# Editing an antibody Fv against bacterial phosphoheptose isomerase

The surface this antibody covered on bacterial phosphoheptose isomerase consisted of two helical stretches and the loops beside them. It mixed charged and polar side chains with small nonpolar ones and a few aromatic rings.

Target sequence: MKKRTTIWLIDIDGTVCEDIPNEQAYLFGAAKPLPGALEKVKEFYERGDRVTFFTSRTSEHAEITEAWLKNHGFPFESVCYNKPRINEGEEYHWIDNKSVYSSYLPEGLR

Starting Fv: VH: EVHLLESGGNLVQPGGSLRLSCAASGFTVRKDKMSWVRQAPGKGLEWVSGVPSYIEFTDYADAVKGRFTITRDNSKNTLYLQMNSLRAEDTAIYYCAKKDPEYYYNGFDSWGQGTLVTVSS VL: DIQMTQSPSSLSASVGDRVTITCQASQDVFDTLAWYQQKPGKAPELRIYDADKLYTGVPSRFSGSGSGTDFTFTISSLQPEDIATYYCQQGLNTVWTFGPGTKVDIK

Backbone model:
Amino acid sequence: MKKRTTIWLIDIDGTVCEDIPNEQAYLFGAAKPLPGALEKVKEFYERGDRVTFFTSRTSEHAEITEAWLKNHGFPFESVCYNKPRINEGEEYHWIDNKSVYSSYLPEGLR
Amino acid sequence: EVHLLESGGNLVQPGGSLRLSCAASGFTVRKDKMSWVRQAPGKGLEWVSGVPSYIEFTDYADAVKGRFTITRDNSKNTLYLQMNSLRAEDTAIYYCAKKDPEYYYNGFDSWGQGTLVTVSS
Amino acid sequence: DIQMTQSPSSLSASVGDRVTITCQASQDVFDTLAWYQQKPGKAPELRIYDADKLYTGVPSRFSGSGSGTDFTFTISSLQPEDIATYYCQQGLNTVWTFGPGTKVDIK
Repeated sequence: MKKRTTIWLIDIDGTVCEDIPNEQAYLFGAAKPLPGALEKVKEFYERGDRVTFFTSRTSEHAEITEAWLKNHGFPFESVCYNKPRINEGEEYHWIDNKSVYSSYLPEGLR
Repeated sequence: EVHLLESGGNLVQPGGSLRLSCAASGFTVRKDKMSWVRQAPGKGLEWVSGVPSYIEFTDYADAVKGRFTITRDNSKNTLYLQMNSLRAEDTAIYYCAKKDPEYYYNGFDSWGQGTLVTVSS
Repeated sequence: DIQMTQSPSSLSASVGDRVTITCQASQDVFDTLAWYQQKPGKAPELRIYDADKLYTGVPSRFSGSGSGTDFTFTISSLQPEDIATYYCQQGLNTVWTFGPGTKVDIK
């Protein structure tokens, strides 16, 4: 049976770095990476998977966001901005005609 | 032990071309942010070009854009700088520098000895 | 590109003196600032990273401070082996620009 290649859609704030709300965008450049997040994303990339970050950050912060990812060594193909912001009591649902798997990681990617 | 060794520096006439090499050991050039930094005789450090870990998103200083090309050859663990249309102001010692993204956030933690490029008529 | 400036361009001080070098960025670079020491004929060496943190093995007489656009590098008691040119460098974007350097001599 042939192994499938995964497309990873990975959140940024609270997932690979400390959780910074959009109202505090002035902190994006100084964000601390979360322990283990880099190693995990590198593992995905090295086994041949594709990596895209999918963030509620707005595209006006694209330059500083992508510089931060590159400077901290995260491999990726692209960043998708303007993911709808989630408020208390809300959750994302993904509906697609292709298979979808999702993970809820309140402590970030490990 | 991390080691970076530049080579390929030479005397060349204006308009000429040259390719610099940076042979790396003790780490994998694919996994680290790699950069070229130059220093004209008696002058300060000037960042020239860089490539982040894993991905080939290359970037260049304005002064060299369109003339220089950074590449890395992961199979040879070597970083290259192809320099075309050389000018007198490109005369400098060219350093290879790297950053391990896991240990240091925003500084070059290892440098080579440099290789001298002289562009004169 | 983010422009970096340094003051002074050169200085002379006696052994034991406190030496202060300043660096300014053309825009907010947060704490993404490094300081390098370059001795004559040698490659630069990292001394301070993230504005105020000592790189491994760096003597405690070296320190850094600041954030945003204004940064300071200090040698609390200048030693003969500290003769060098010192450079600041911002690391906010992918183009890591350097300051013009400050030459430190003993006299």

Every structure here was predicted, and every binding outcome was computed from those structures rather than measured. Numbering runs sequentially along each chain, without an antibody numbering scheme. Binder residues are marked VH or VL, and the rest belong to the target.

In the starting model, VH CDR-H2 lay against Lys42, Tyr45, Glu46, Lys70, Pro75 and Phe76. VL CDR-L3 covered Gly29, Ile64, Ala67, Lys70 and Asn71. Each mutant was built on the running best and compared with it.

## VH lysine 33 to arginine

With VH lysine 33 changed to arginine, binding to the target held about steady, per the model. The CDR-H1 lysine had only grazed Asn71, whereas arginine, with its longer reach and extra donor groups, hydrogen-bonded to it. That bond brought no clear gain, perhaps because it merely replaced bonds to water. The starting design remained the running best.

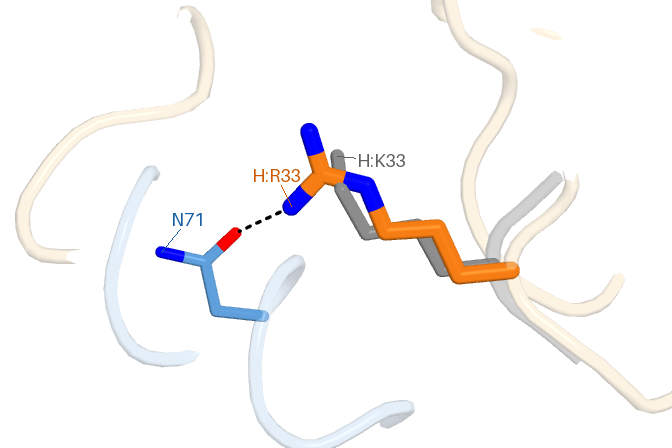
VH lysine 33 to arginine beside target Asn71, with the old side chain in gray, the new one in orange and target residues in blue. The close-ups each come from a single predicted structure, whose polar contacts are dashed; the text follows the consensus of the predictions, so the two can differ.

## VH tyrosine 105 to isoleucine and VL phenylalanine 30 to glycine

Changing VH tyrosine 105 to isoleucine together with VL phenylalanine 30 to glycine probably enhanced recognition of the target, per the model. Neither residue at VH 105, in CDR-H3, had a lasting contact with the target. VL Phe30, in CDR-L1, had rested against Tyr26, Leu27, Gly29, Ala30 and Ile64, while glycine only brushed Ala30.

Elsewhere, VL Thr32 settled against Ala30 and VH Lys33 gained a hydrogen bond to Asn71. Removing the ring may have let the Fv seat more comfortably, but neither edit was tested alone, so neither could take the credit. Both were carried forward.

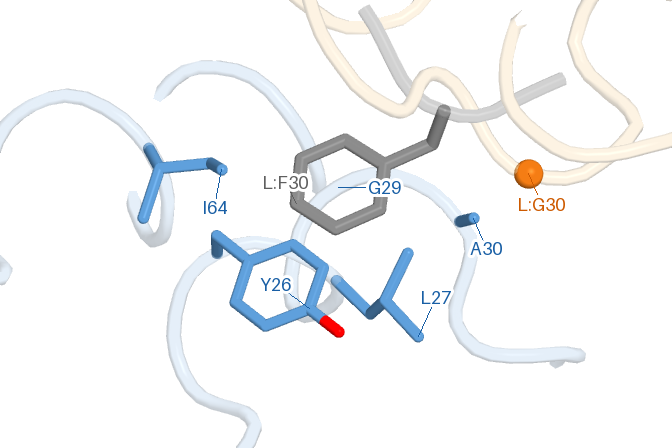
VL phenylalanine 30 to glycine, with target Tyr26, Leu27, Gly29, Ala30 and Ile64.

## VL glycine 91 to asparagine

The mutant with VL glycine 91 changed to asparagine had higher predicted affinity than the running best. The glycine, in CDR-L3, had made a backbone hydrogen bond to Asn71, which the asparagine touched only lightly. VH Lys33 also lost its bond to Asn71. These contacts did not explain the gain, though replacing a flexible glycine may have steadied the loop. The edit was kept.

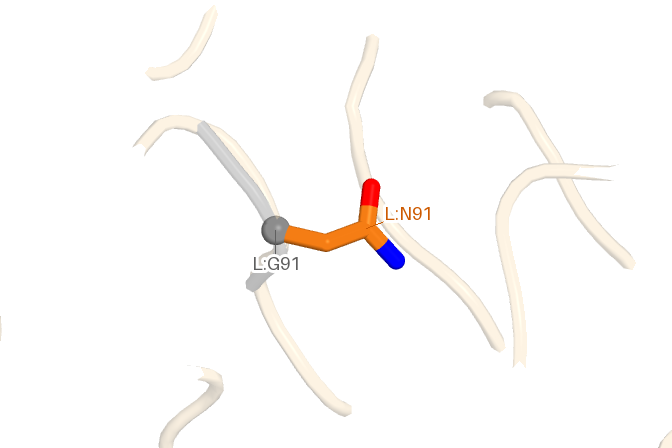
VL glycine 91 to asparagine, with no target residue close enough to be drawn.

## VH aspartate 59 to tyrosine

Changing VH aspartate 59 to tyrosine strongly disfavored complex formation in the prediction. The CDR-H2 aspartate had made only marginal contact with Lys70, and the mutant could not be placed reliably on the target. A negative charge near that lysine may have helped, or the ring may have been too bulky. The edit was dropped.

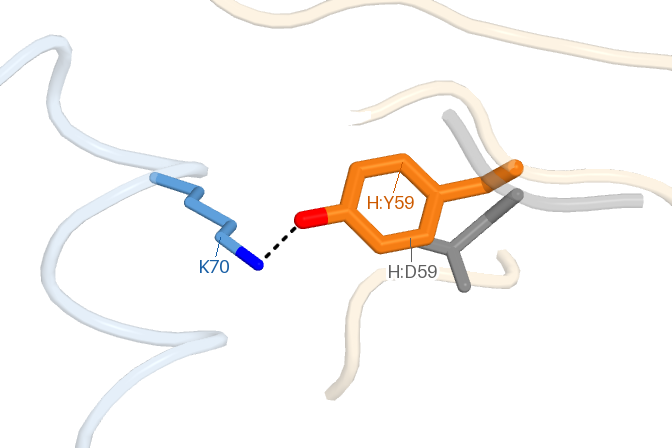
VH aspartate 59 to tyrosine, with target Lys70.

## VL tryptophan 96 to serine

Consider VL tryptophan 96 to serine, which made predicted binding far worse. The CDR-L3 tryptophan had both pressed against Asn71 and hydrogen-bonded to it, and with serine no trustworthy complex emerged. An indole offers a broad face and a donor in one rigid group, and serine was probably too short to supply either at that distance. The tryptophan stayed.

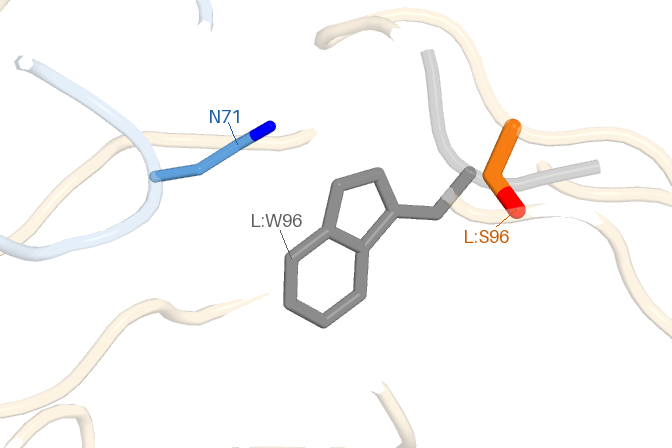
VL tryptophan 96 to serine, with target Asn71.

## VL asparagine 93 to histidine

When VL asparagine 93 was changed to histidine, binding stayed about level, per the model. This CDR-L3 position hydrogen-bonded to Asn71 through its backbone, and the bond survived the swap. Histidine added contact with Ile64, but a fairly polar ring may have gained little from that aliphatic neighbor. The running best was unchanged.

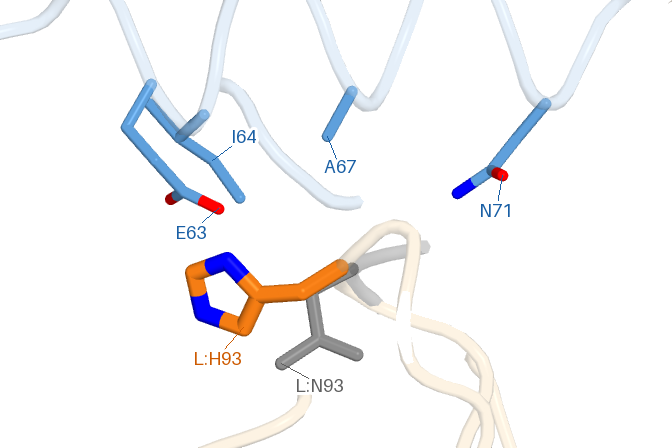
VL asparagine 93 to histidine, with target Glu63, Ile64, Ala67 and Asn71.

## VH tyrosine 54 to glutamate and VH tyrosine 104 to lysine

Per the model, VH tyrosine 54 to glutamate combined with VH tyrosine 104 to lysine severely impaired recognition of the target. VH Tyr54, in CDR-H2, had nestled among Lys42, Tyr45, Glu46 and Pro75 and hydrogen-bonded to Glu46. VH Tyr104, in CDR-H3, had leaned on Pro33.

The mutant's position on the target was uncertain. Glutamate would have removed an aromatic surface and put a negative charge near Glu46, a plausible cause, though the lysine could also have contributed. Neither edit was kept.

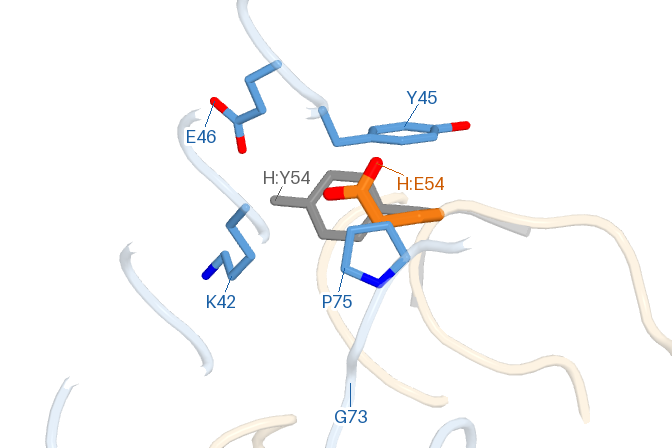
VH tyrosine 54 to glutamate, laid onto the earlier design's pose, with target Lys42, Tyr45, Glu46, Gly73 and Pro75.

## VH proline 101 to glutamate

For VH proline 101 to glutamate, predicted affinity was far lower than that of the running best. The proline had only skimmed Leu38, yet the mutant gave no dependable binding geometry. So light a contact hardly explained the loss. Proline may have held CDR-H3 in shape, or a charge may have been unwelcome beside the leucine. The edit was discarded.

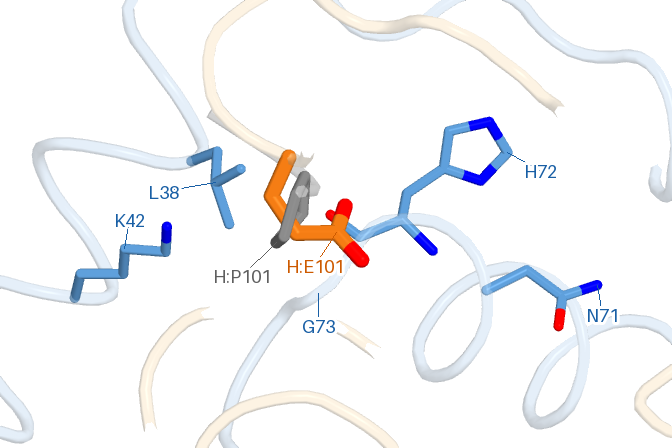
VH proline 101 to glutamate, with target Leu38, Lys42, Asn71, His72 and Gly73.

## VH tyrosine 54 to tryptophan and VL aspartate 50 to serine

Pairing VH tyrosine 54 to tryptophan with VL aspartate 50 to serine likely disfavored complex formation, and by a wide margin. The model found no convincing arrangement for the complex. Tryptophan was still aromatic, but it was larger and lacked the hydroxyl suited to bonding with Glu46. VL Asp50, in CDR-L2, had been just within reach of Lys32, so serine may have removed a helpful attraction. The two effects could not be separated, and both edits were left behind.

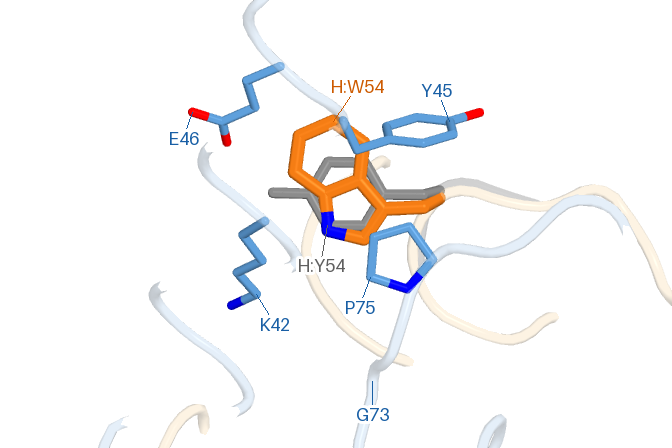
VH tyrosine 54 to tryptophan, with target Lys42, Tyr45, Glu46, Gly73 and Pro75.

## VL asparagine 93 to leucine

Consider VL asparagine 93 to leucine, which improved predicted binding. The backbone bond to Asn71 persisted, and the new side chain lay along Glu63, Ile64 and Ala67. Histidine had reached only Ile64, without clear benefit. Leucine probably made a better match to the nonpolar face of this helix, including the carbon stem of Glu63. This mutant became the running best.

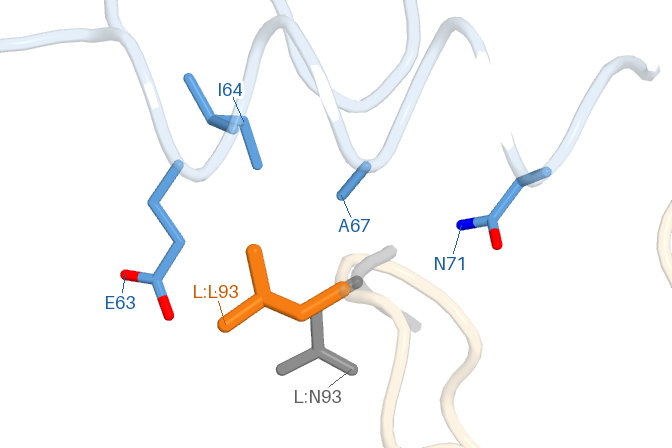
VL asparagine 93 to leucine, with target Glu63, Ile64, Ala67 and Asn71.

## VL aspartate 31 to glutamate

With VL aspartate 31 changed to glutamate, binding dropped, per the model. The CDR-L1 aspartate had formed a salt bridge with Lys32, whereas glutamate made only glancing contact with Ala30 and Lys32. The charge was the same, so the extra methylene probably carried the carboxylate out of position. Aspartate was retained.

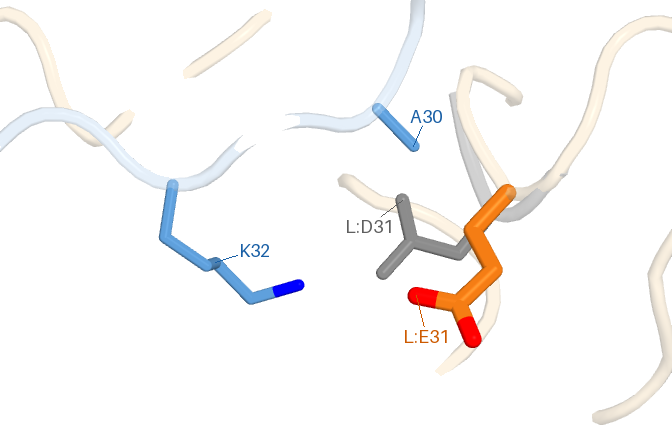
VL aspartate 31 to glutamate, with target Ala30 and Lys32.

## VH proline 52 to leucine

Per the model, VH proline 52 to leucine greatly impaired recognition of the target. The proline had sat against Lys70, and the mutant could not be docked with any certainty. Leucine kept the nonpolar character, which suggested that the proline's compact size or its hold on the CDR-H2 backbone mattered. The edit was not adopted.

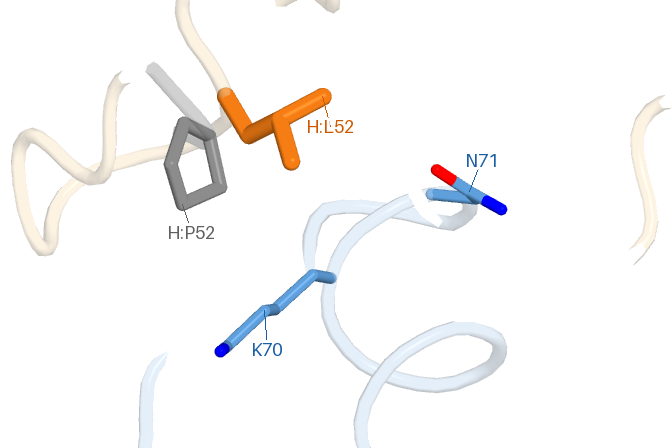
VH proline 52 to leucine, with target Lys70 and Asn71.

## VH tyrosine 104 to arginine and VL aspartate 31 to asparagine

The mutant combining VH tyrosine 104 to arginine with VL aspartate 31 to asparagine had lower predicted affinity than the running best. Arginine preserved the tyrosine's contact with Pro33. The neutral asparagine lost the salt bridge to Lys32 and merely brushed Ala30. That loss was a likely cause, although the arginine's share was unknown. Neither edit went forward.

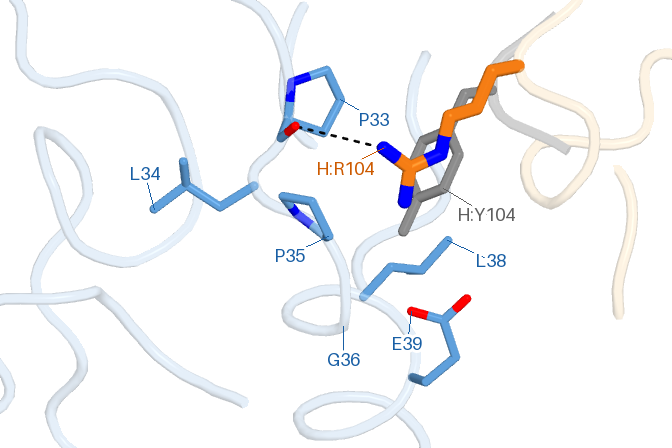
VH tyrosine 104 to arginine, with target Pro33, Leu34, Pro35, Gly36, Leu38 and Glu39.

## VH tyrosine 104 to glycine and VL aspartate 31 to asparagine

VH tyrosine 104 to glycine, together with VL aspartate 31 to asparagine, likely disfavored complex formation. Glycine gave up the Pro33 contact, and the Lys32 salt bridge again disappeared. Every mutant that replaced VL Asp31 lost this bridge and fared worse, which pointed to it as a common cause without ruling out a role for VH Tyr104. The running best stood.

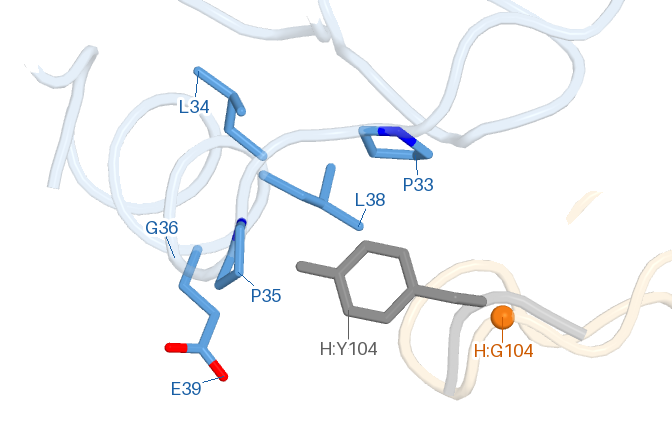
VH tyrosine 104 to glycine, with target Pro33, Leu34, Pro35, Gly36, Leu38 and Glu39.

## VH phenylalanine 57 to serine

Consider VH phenylalanine 57 to serine, which strengthened predicted binding. In the running best, this CDR-H2 ring had rested on Lys70 and Phe76. Serine gave up Phe76 but stayed against Lys70 and hydrogen-bonded to it. VH Ile55 also came into contact with Lys70, and VH Lys31 gained a salt bridge with Glu46. The small hydroxyl side chain probably suited the lysine's charged tip while giving neighboring residues room to settle. The edit was kept.

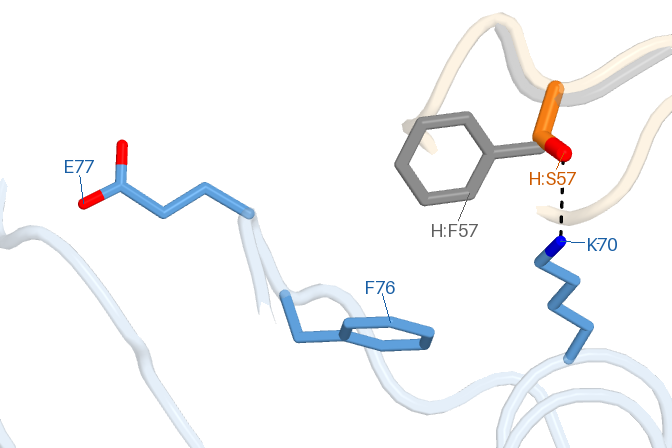
VH phenylalanine 57 to serine, with target Lys70, Phe76 and Glu77.

## The overall best design

The best design carried VH phenylalanine 57 to serine, VH tyrosine 105 to isoleucine, VL phenylalanine 30 to glycine, VL glycine 91 to asparagine and VL asparagine 93 to leucine. It was predicted to bind far better than the start, with a confidently modelled interface.

Final Fv: VH: EVHLLESGGNLVQPGGSLRLSCAASGFTVRKDKMSWVRQAPGKGLEWVSGVPSYIESTDYADAVKGRFTITRDNSKNTLYLQMNSLRAEDTAIYYCAKKDPEYYINGFDSWGQGTLVTVSS VL: DIQMTQSPSSLSASVGDRVTITCQASQDVGDTLAWYQQKPGKAPELRIYDADKLYTGVPSRFSGSGSGTDFTFTISSLQPEDIATYYCQQNLLTVWTFGPGTKVDIK

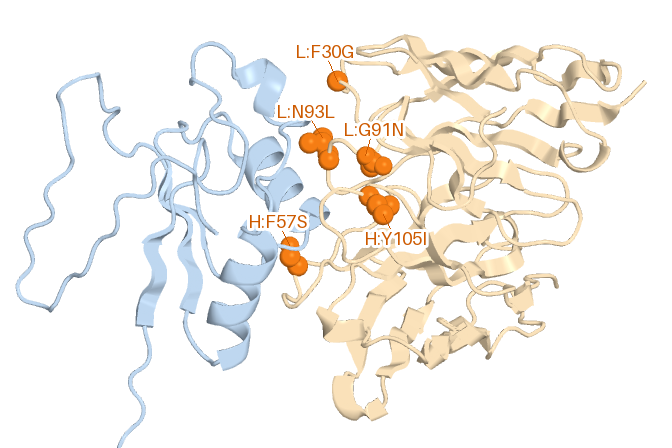
The whole final complex, with the target in pale blue, the binder in pale orange and side chains that differ from the start as orange spheres.

## What this target wanted from a binder

The predictions favored a binder centered on Lys70 and Asn71. In the final model, Asn71 was hydrogen-bonded by the VL Trp96 indole and the backbones of VL Asn91 and VL Leu93, while VH Lys99 bonded to its main chain. Lys70 suited a compact proline at VH 52 and a small polar serine at VH 57, with VH Ile55 alongside. The helix face at Glu63, Ile64 and Ala67 favored an aliphatic leucine at VL 93.

Around that center, the models favored a short acid at VL 31 for Lys32 and placed VH Lys31 against Glu46. They also supported keeping tyrosine at VH 54, between Lys42, Tyr45, Glu46 and Pro75, though it was only ever replaced alongside another edit.

The predictions argued against shrinking VL Trp96, lengthening or neutralizing VL Asp31, putting a bulky ring at VH 59, or replacing VH Pro52 with leucine or VH Pro101 with glutamate. Added contact alone was a poor guide, since some new contacts changed little and two improved mutants had shed a phenylalanine from the interface.